# Antibody variants against a NimC/NimA family protein

The target, a NimC/NimA family protein from Bacillota: MNKIVEALKKAGTFFIATEDGDQPRVRPFGAVLEYDGKPYLCTGNAKPCFAQMKANPKVEISATYPDHSWLRLTAKVEPIDSDDIRAAMLEEYPELKGMYHVGDGIFEVLEIKEASGGIYSFGAEPVIL

The starting antibody Fv: VH: EVQLVQSGAEVKKPGESLKISCKGSGYDFTKYSIGWVRQMPGKGLEWMGDINPDDSLTYYSEKFKVQVTISADKSISTAYLQWSSLKASDTAMYYCARIKERRTWFIDYWGQGTLVTVSS VL: DIVMTQTPLSLSVTPGQPASISCRSSQSLLTFNGINGLHWYLQKPGQSPQLLIYEASNRFEGVPDRFSGSGSGTDFTLKISRVEAEDVGVYYCMQSLGLSDTFGQGTKVEIK

Computed backbone of the complex, before any changes:
């Protein structure tokens, strides 16, 4: 089981920061897939975050957990043109089928690459991922 | 066929150490985390913690994190629950559980349980 | 930690009649994508628990369609449309949001 996918699924909602020129941007994400041992995100290609990720693949990911600990990951994201991965994402999150389908020219999947960071809390050693 | 086979019942005295086991078979052991669940006599289920056997990444319930150690040996598809010094209050049934990752986490298969009795 | 509260704690049902079990969480279990990290298990007498419903409303394979789950956020319900003798046992809800999972107290279902 991929530990990045595990940490993100345990959070349920996580936030991805991107660069828009010199302006940081951040928004929530909730879907993450393990495919062939690798972690994937998804979005629509008309969303500003997709253009931002294409222009600069460096992202920061953060989430909080109910015990008040928090996730922080530094990573890169890469769009992957694979209908197999698109189909797997929609099977994992069938609710997305109301907005996307394989071959719609809109639905994008992105590999999370080079992830580093951990889960932090006050007064305890961090869990390094 | 997915199976989780636990080690046999234990009768111990307070202060003794104990390590019980859970062997997974019928699947790729490194693809699923193994959790441990306590059930005290006549009581409900309590989540103790889980381990990702691929990298030994472990998450504990706050209640149990200083009381037990969870470990795994992926080379023999086995997870462990260990006490350094048992108490009478540790008398319980202990289940191991396979965790399926989907949109969320949930237990899809359970071991048969290991009864641990601690009495003087 | 998220506290899970089940009601009732005990339920005695005439065979063939419906049963309903409530589970409430101290925090929302709803993720950003609208998925609830809430699952239902049955522990039959003398047995290990078994999965019935995952993610609030999905029946696990082999579970009869008389079992259904519903609810979202903090309030969830397990329904048995017609209770059979084999349905006797203790029913648990479990949350799986965050780093620590928690169970409800259990609801004992028996036939009267």
């Amino acid at each position: 089981m991929n530990k990045i996918v595990e940490a993100l699924k345990k959070a349920g909602t996580f936030f991805i920061a991107t660069e828009d020129g010199d302006q940081p941007r951040v928004r929530p994400f909730g879907a993450v897939l393990e495919y062939d041992g690798k972690p994937y995100l998804c979005t629509g290609n008309a969303k500003p975050c997709f253009a931002q990720m294409k222009a600069n693949p460096k992202v920061e990911i953060s989430a909080t957990y109910p015990d008040h600990s928090w996730l922080r990951l530094t990573a890169k994201v890469e769009p992957i043109d694979s209908d197999d991965i698109r189909a797997a994402m929609l099977e994992e999150y069938p609710e997305l089928k109301g907005m996307y389908h394989v071959g719609d020219g809109i639905f994008e999947v992105l590999e999370i690459k080079e992830a580093s960071g951990g889960i932090y809390s006050f007064g305890a050693e961090p869990v390094i991922l | 066929e997915v199976q989780l086979v636990q080690s046999g019942a234990e009768v111990k005295k307070p202060g003794e150490s104990l390590k019980i086991s859970c062997k997974g078979s019928g699947y790729d052991f490194t693809k699923y985390s193994i959790g441990w669940v306590r059930q005290m006599p006549g009581k409900g289920l309590e989540w103790m913690g889980d381990i990702n056997p691929d990298d030994s990444l472990t998450y504990y319930s706050e209640k149990f994190k200083v009381q037990v150690t969870i470990s795994a040996d992926k080379s023999i598809s086995t997870a462990y629950l260990q006490w350094s010094s048992l108490k009478a209050s540790d008398t319980a049934m202990y289940y191991c559980a396979r965790i399926k990752e989907r949109r969320t986490w949930f237990i899809d298969y359970w071991g048969q349980g290991t009864l641990v009795t601690v009495s003087s | 930690d998220i506290v899970m509260t089940q009601t009732p704690l005990s339920l005695s049902v005439t065979p063939g009649q419906p049963a309903s079990i409530s589970c409430r969480s101290s925090q929302s279990l709803l993720t950003f994508n609208g998925i609830n990290g809430l699952h239902w298990y049955l522990q039959k007498p003398g047995q290990s628990p078994q999965l019935l419903i995952y993610e609030a409303s999905n029946r696990f394979e082999g579970v009869p369609d008389r079992f259904s789950g519903s609810g979202s956020g903090t309030d969830f319900t397990l329904k048995i449309s017609r209770v059979e003798a084999e349905d006797v046992g203790v029913y648990y809800c479990m949350q799986s949001l965050g780093l620590s999972d928690t169970f409800g107290q259990g609801t004992k279902v028996e036939i009267k």

The site centers on the target's N-terminus and first helix, including Met1, Lys3, Glu6, Lys9 and Lys10. It also takes in target Tyr65, Pro66 and Ile119, and an acidic stretch from Glu92 to Glu95. Residues are numbered sequentially along each chain, not by an antibody scheme.

All structures and binding outcomes here are computed predictions, not measurements. Each variant is compared with its parent, the best design up to that point.

## 1. What does glutamine in place of heavy-chain Arg103 do?

The modelled interface deteriorates sharply, and the parent stays. In CDR-H3, the arginine lies against target Glu92, Tyr93 and Pro94 and forms a salt bridge with Glu95. The variant cannot be placed reliably, so the lost positive charge is only a plausible cause.

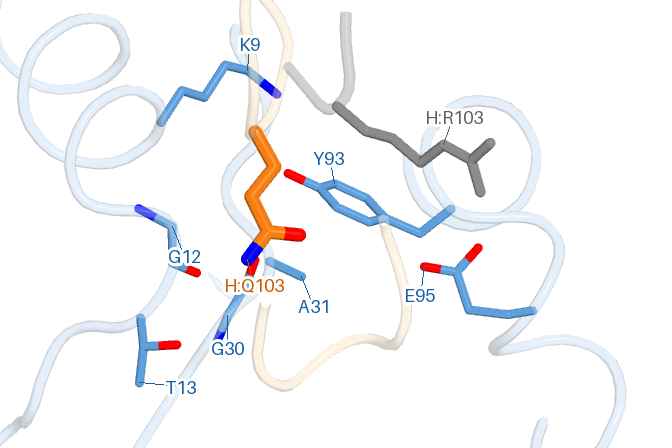
Glutamine (orange) in place of heavy-chain Arg103 (gray), overlaid on the parent's pose, with target residues including Tyr93 and Glu95 in blue. These views use one predicted model apiece and draw its polar contacts as dashes; the description keeps to bonds found in a majority of the models.

## 2. How does serine in place of heavy-chain Asp55 fare?

This CDR-H2 mutation is computed to be favorable and is carried forward. Aspartate only grazes target Lys3, whereas serine settles against it. Target Glu6 also gains a hydrogen bond from heavy-chain Ser33 and contact with heavy-chain Asn52. Removing a negative charge may help the loop approach that glutamate.

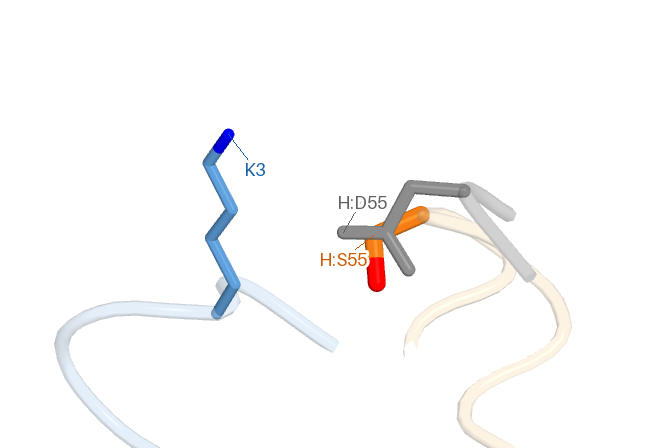
Serine in place of heavy-chain Asp55, with target Lys3.

## 3. What about phenylalanine in place of heavy-chain Tyr59?

Predicted binding is about the same, so tyrosine stays. Either ring at this CDR-H2 position rests on target Lys10 and Ile119. Without the hydroxyl, contacts with target Glu6 disappear here and at heavy-chain Ser33 and Asn52, apparently at little cost.

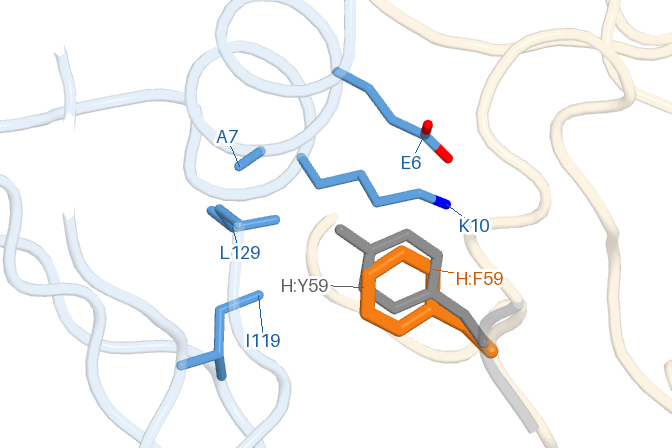
Phenylalanine in place of heavy-chain Tyr59, with target Glu6, Lys10 and Ile119.

## 4. What follows from methionine in place of heavy-chain Asn52?

It is predicted to destabilize the complex greatly and is dropped. The CDR-H2 asparagine hydrogen-bonds to target Glu6 and the backbone of Met1. Methionine touches both, plus Lys3, but makes neither bond, and heavy-chain Ser33 loses its bond to Glu6. Nonpolar contact seems a poor substitute for this polar network.

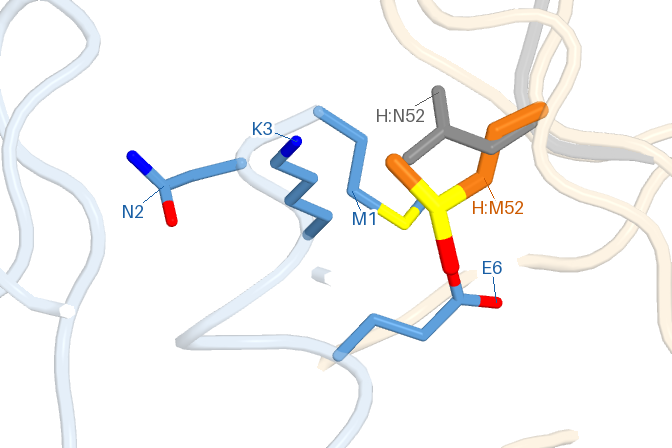
Methionine in place of heavy-chain Asn52, with target Met1, Lys3 and Glu6.

## 5. How does tyrosine in place of light-chain Leu99 compare?

The modelled interface deteriorates, so leucine remains. From CDR-L3, leucine nestles against target Lys10, Tyr65 and Ile119. Tyrosine loses Ile119, and heavy-chain Trp105 loses its contact with Lys10, suggesting that the larger ring fits this spot less well.

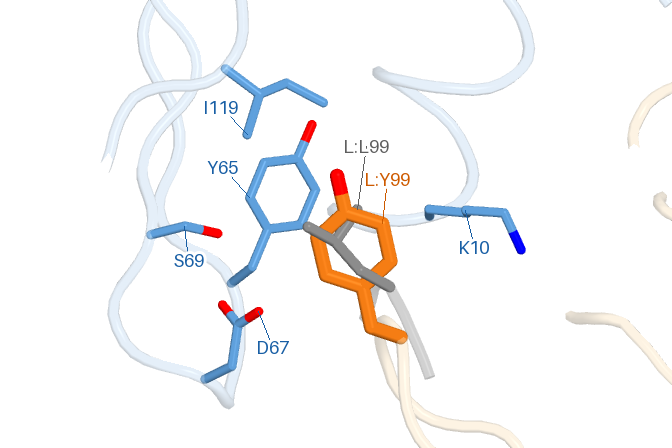
Tyrosine in place of light-chain Leu99, with target Lys10, Tyr65 and Ile119.

## 6. What happens with tyrosine in place of light-chain Gly37?

The mutation is predicted to stabilize the complex, and this variant becomes the parent. The CDR-L1 glycine has no consistent target contact. Tyrosine reaches target Gly12 and hydrogen-bonds to the backbone of Lys9, probably filling unused space. Heavy-chain Arg103 and Trp105 also gain packing against target Glu95 and Lys9, respectively.

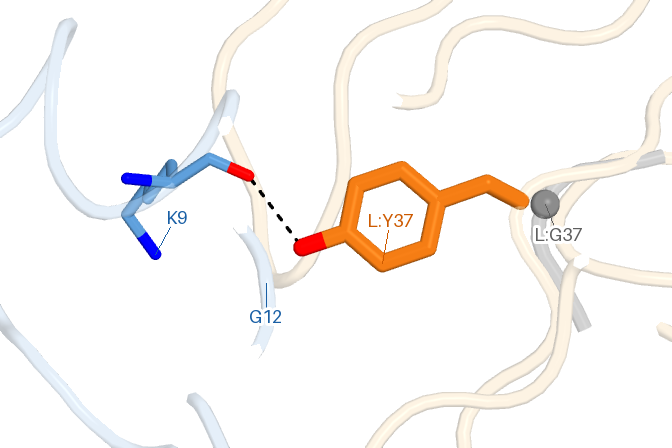
Tyrosine in place of light-chain Gly37, with target Lys9 and Gly12.

## 7. And isoleucine in place of light-chain Tyr37?

This is computed to be unfavorable, and tyrosine is kept. The position's contacts with target Lys9 and Gly12 vanish. Isoleucine is shorter and has no hydroxyl, so reach and hydrogen bonding appear to matter more than bulk alone.

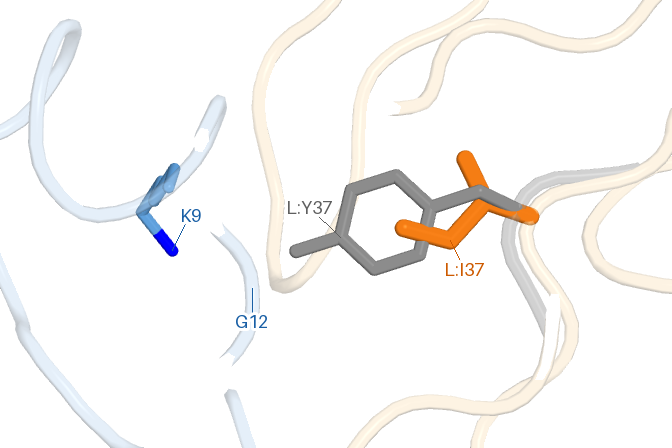
Isoleucine in place of light-chain Tyr37, with target Lys9 and Gly12.

## 8. What does aspartate in place of heavy-chain Tyr59 do?

It is computed to be strongly unfavorable and is set aside. Tyrosine covers target Lys10 and Ile119, a surface that a small, charged side chain probably cannot match. No dependable arrangement of the variant complex emerges to confirm this.

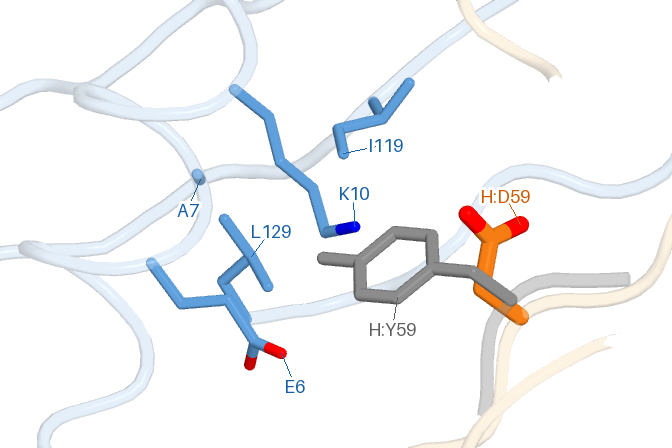
Aspartate in place of heavy-chain Tyr59, overlaid on the parent's pose, with target Glu6, Lys10 and Ile119.

## 9. How does leucine in place of heavy-chain Arg103 fare?

The modelled interface deteriorates greatly, leaving the parent unchanged. Leucine still meets target Glu92 and Tyr93 but gives up Pro94 and the salt bridge to Glu95. This acidic stretch seems to favor a long side chain with a positive tip.

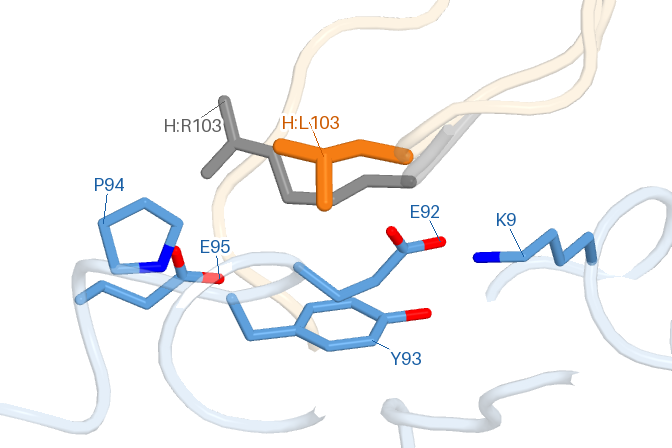
Leucine in place of heavy-chain Arg103, with target Glu92 through Glu95.

## 10. What about isoleucine in place of heavy-chain Arg103?

Isoleucine is predicted to destabilize the complex, so arginine stays. Like leucine, it keeps target Glu92 and Tyr93 and loses Pro94 and Glu95. Light-chain Asn33 also loses its hydrogen bond to the backbone of target Gly30. The contacts do not explain why the penalty is smaller than leucine's.

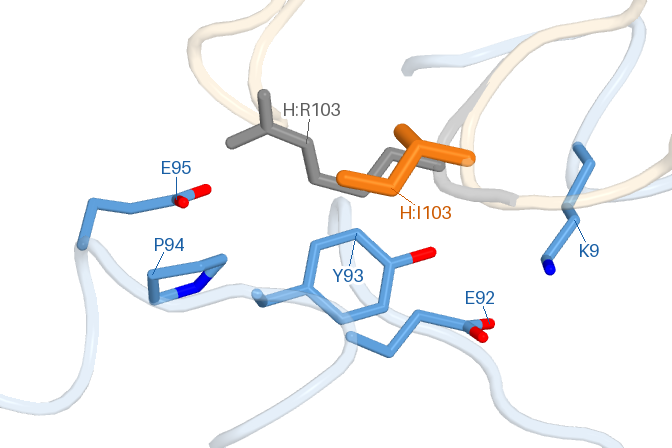
Isoleucine in place of heavy-chain Arg103, with target Glu92 through Glu95.

## 11. What comes of phenylalanine in place of heavy-chain Leu57?

The mutation is computed to be highly unfavorable and is discarded. In the parent, this CDR-H2 leucine leans on target Lys3. A rigid ring may be too bulky there, though the variant's placement is too uncertain to tell.

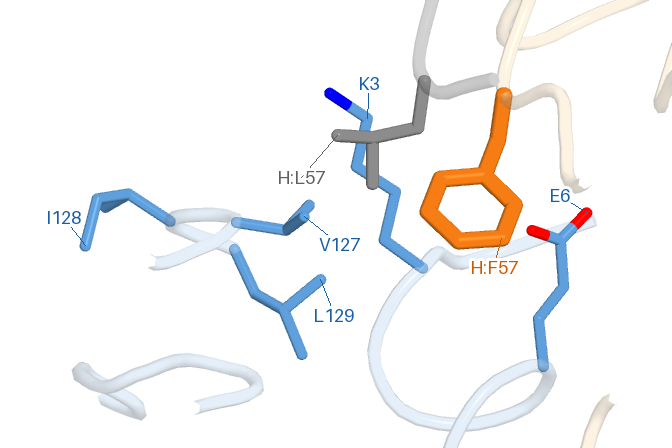
Phenylalanine in place of heavy-chain Leu57, with target Lys3, Val127 and Leu129.

## 12. How does asparagine in place of heavy-chain Lys31 compare?

The computed effect is roughly neutral, and lysine remains. Both residues merely brush target Met1 from CDR-H1, consistent with a peripheral position. Heavy-chain Arg103 loses packing against target Glu95 without evident penalty.

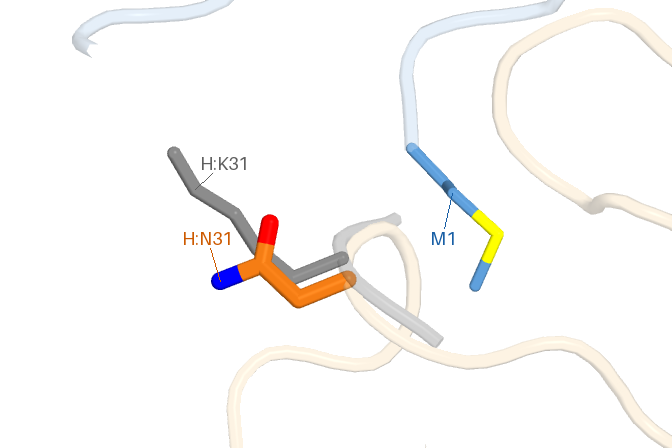
Asparagine in place of heavy-chain Lys31, with target Met1.

## 13. What happens with leucine in place of heavy-chain Trp105?

The modelled interface improves, making this variant the parent. Leucine preserves the CDR-H3 tryptophan's contacts with target Met1, Lys9 and Lys10 while giving up Glu6, and heavy-chain Asn52 gains packing against Met1. The smaller side chain may let the target helix sit more comfortably among the loops.

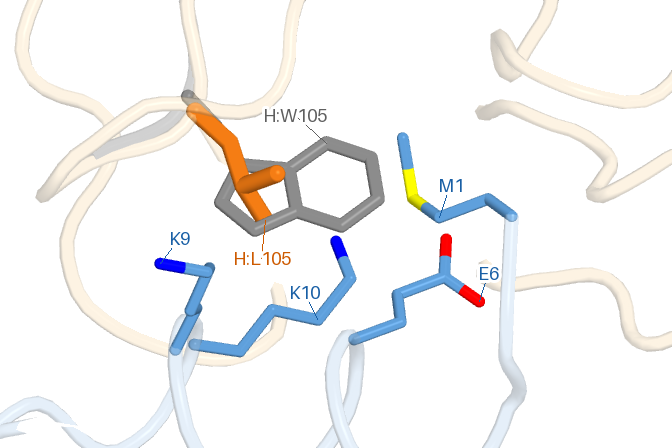
Leucine in place of heavy-chain Trp105, with target Met1, Glu6, Lys9 and Lys10.

## 14. What does valine in place of heavy-chain Glu101 do?

Predicted stability hardly changes, so the parent is retained. Both CDR-H3 residues touch target Met1 and Lys9. Valine removes a negative charge near target Glu34 and Glu92, but heavy-chain Leu105 loses contact with Met1. The two effects may cancel.

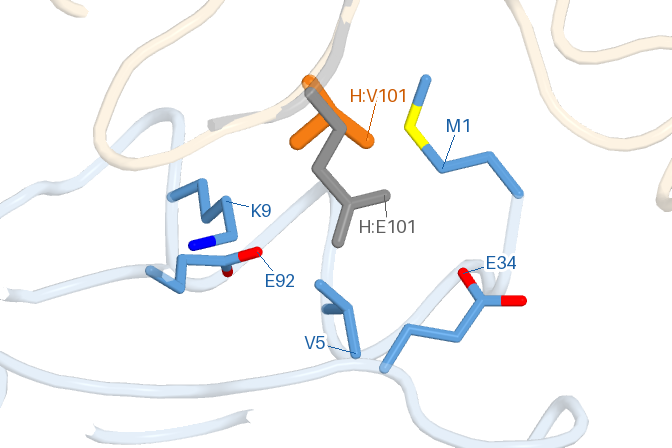
Valine in place of heavy-chain Glu101, with target Met1, Lys9, Glu34 and Glu92.

## 15. What about arginine in place of heavy-chain Tyr59?

It is predicted to destabilize the complex severely and is not kept. Tyrosine contacts target Glu6, Lys10 and Ile119, while arginine finds no lasting partner. The salt bridge from heavy-chain Asp50 to target Lys10 also breaks, as does the bond from heavy-chain Ser33 to Glu6. Together with the phenylalanine and aspartate variants, this suggests a need for an aromatic ring.

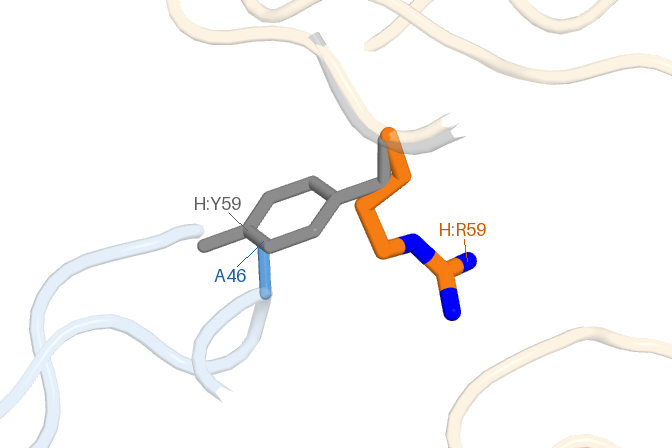
Arginine in place of heavy-chain Tyr59, with the parent overlaid on the variant's pose and target Ala46 drawn.

## 16. How does leucine in place of light-chain Gly98 fare?

The modelled interface deteriorates markedly, and glycine stays. The backbone of this CDR-L3 glycine hydrogen-bonds to that of target Lys10. Leucine loses the bond and touches target Pro66, which light-chain Leu97 no longer contacts. A side chain here probably prevents the backbones from meeting, and a new salt bridge between heavy-chain Glu101 and target Lys9 does not compensate.

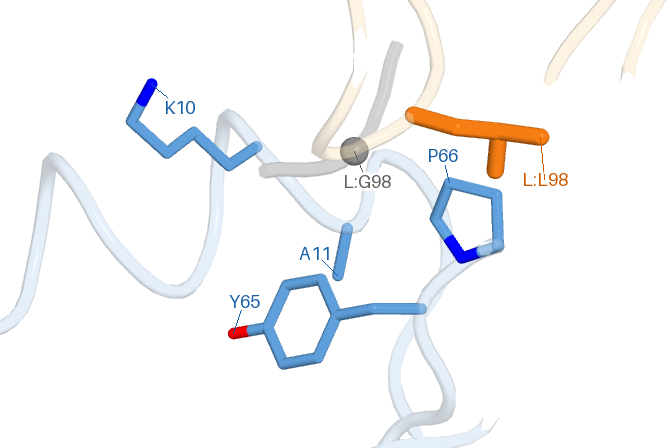
Leucine in place of light-chain Gly98, with target Lys10 and Pro66.

## Which design ranks highest?

The best design has serine in place of heavy-chain Asp55, leucine in place of heavy-chain Trp105 and tyrosine in place of light-chain Gly37. Its predicted binding is far better than the starting design's, and its interface is modelled with confidence.

Its sequence: VH: EVQLVQSGAEVKKPGESLKISCKGSGYDFTKYSIGWVRQMPGKGLEWMGDINPDSSLTYYSEKFKVQVTISADKSISTAYLQWSSLKASDTAMYYCARIKERRTLFIDYWGQGTLVTVSS VL: DIVMTQTPLSLSVTPGQPASISCRSSQSLLTFNGINYLHWYLQKPGQSPQLLIYEASNRFEGVPDRFSGSGSGTDFTLKISRVEAEDVGVYYCMQSLGLSDTFGQGTKVEIK

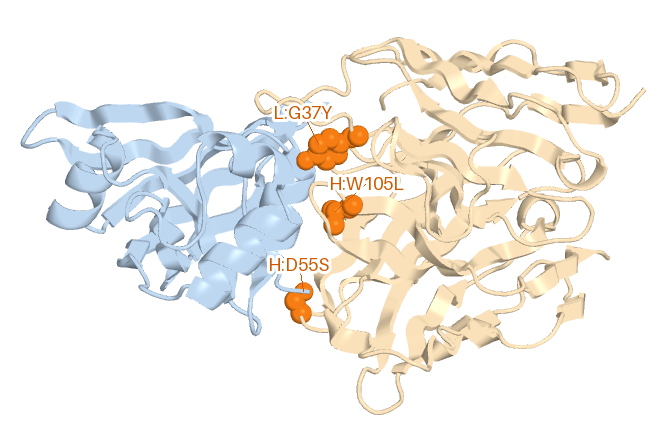
The whole final complex, with the target pale blue, the binder pale orange and the side chains that differ from the start as orange spheres.

## What does this target want from a binder?

The predictions favor hydrogen bonds and close packing around the target's N-terminal helix. Heavy-chain Asn52 supplies a short polar group for target Met1 and Glu6, light-chain Tyr37 reaches the backbone of target Lys9, and light-chain Gly98 meets that of Lys10. Around them, the models prefer an aromatic ring at heavy-chain 59, a small neutral serine at heavy-chain 55, and leucines at heavy-chain 57 and 105 and light-chain 99. At the acidic stretch, they favor heavy-chain Arg103 paired with target Glu95.

They weigh against larger aromatics at those leucine positions, charged residues at heavy-chain 59, neutral ones at heavy-chain 103, nonpolar replacements for the hydrogen-bonding side chains, and bulk at light-chain 98. Heavy-chain 31 and 101 appear more tolerant, though each rests on a single variant.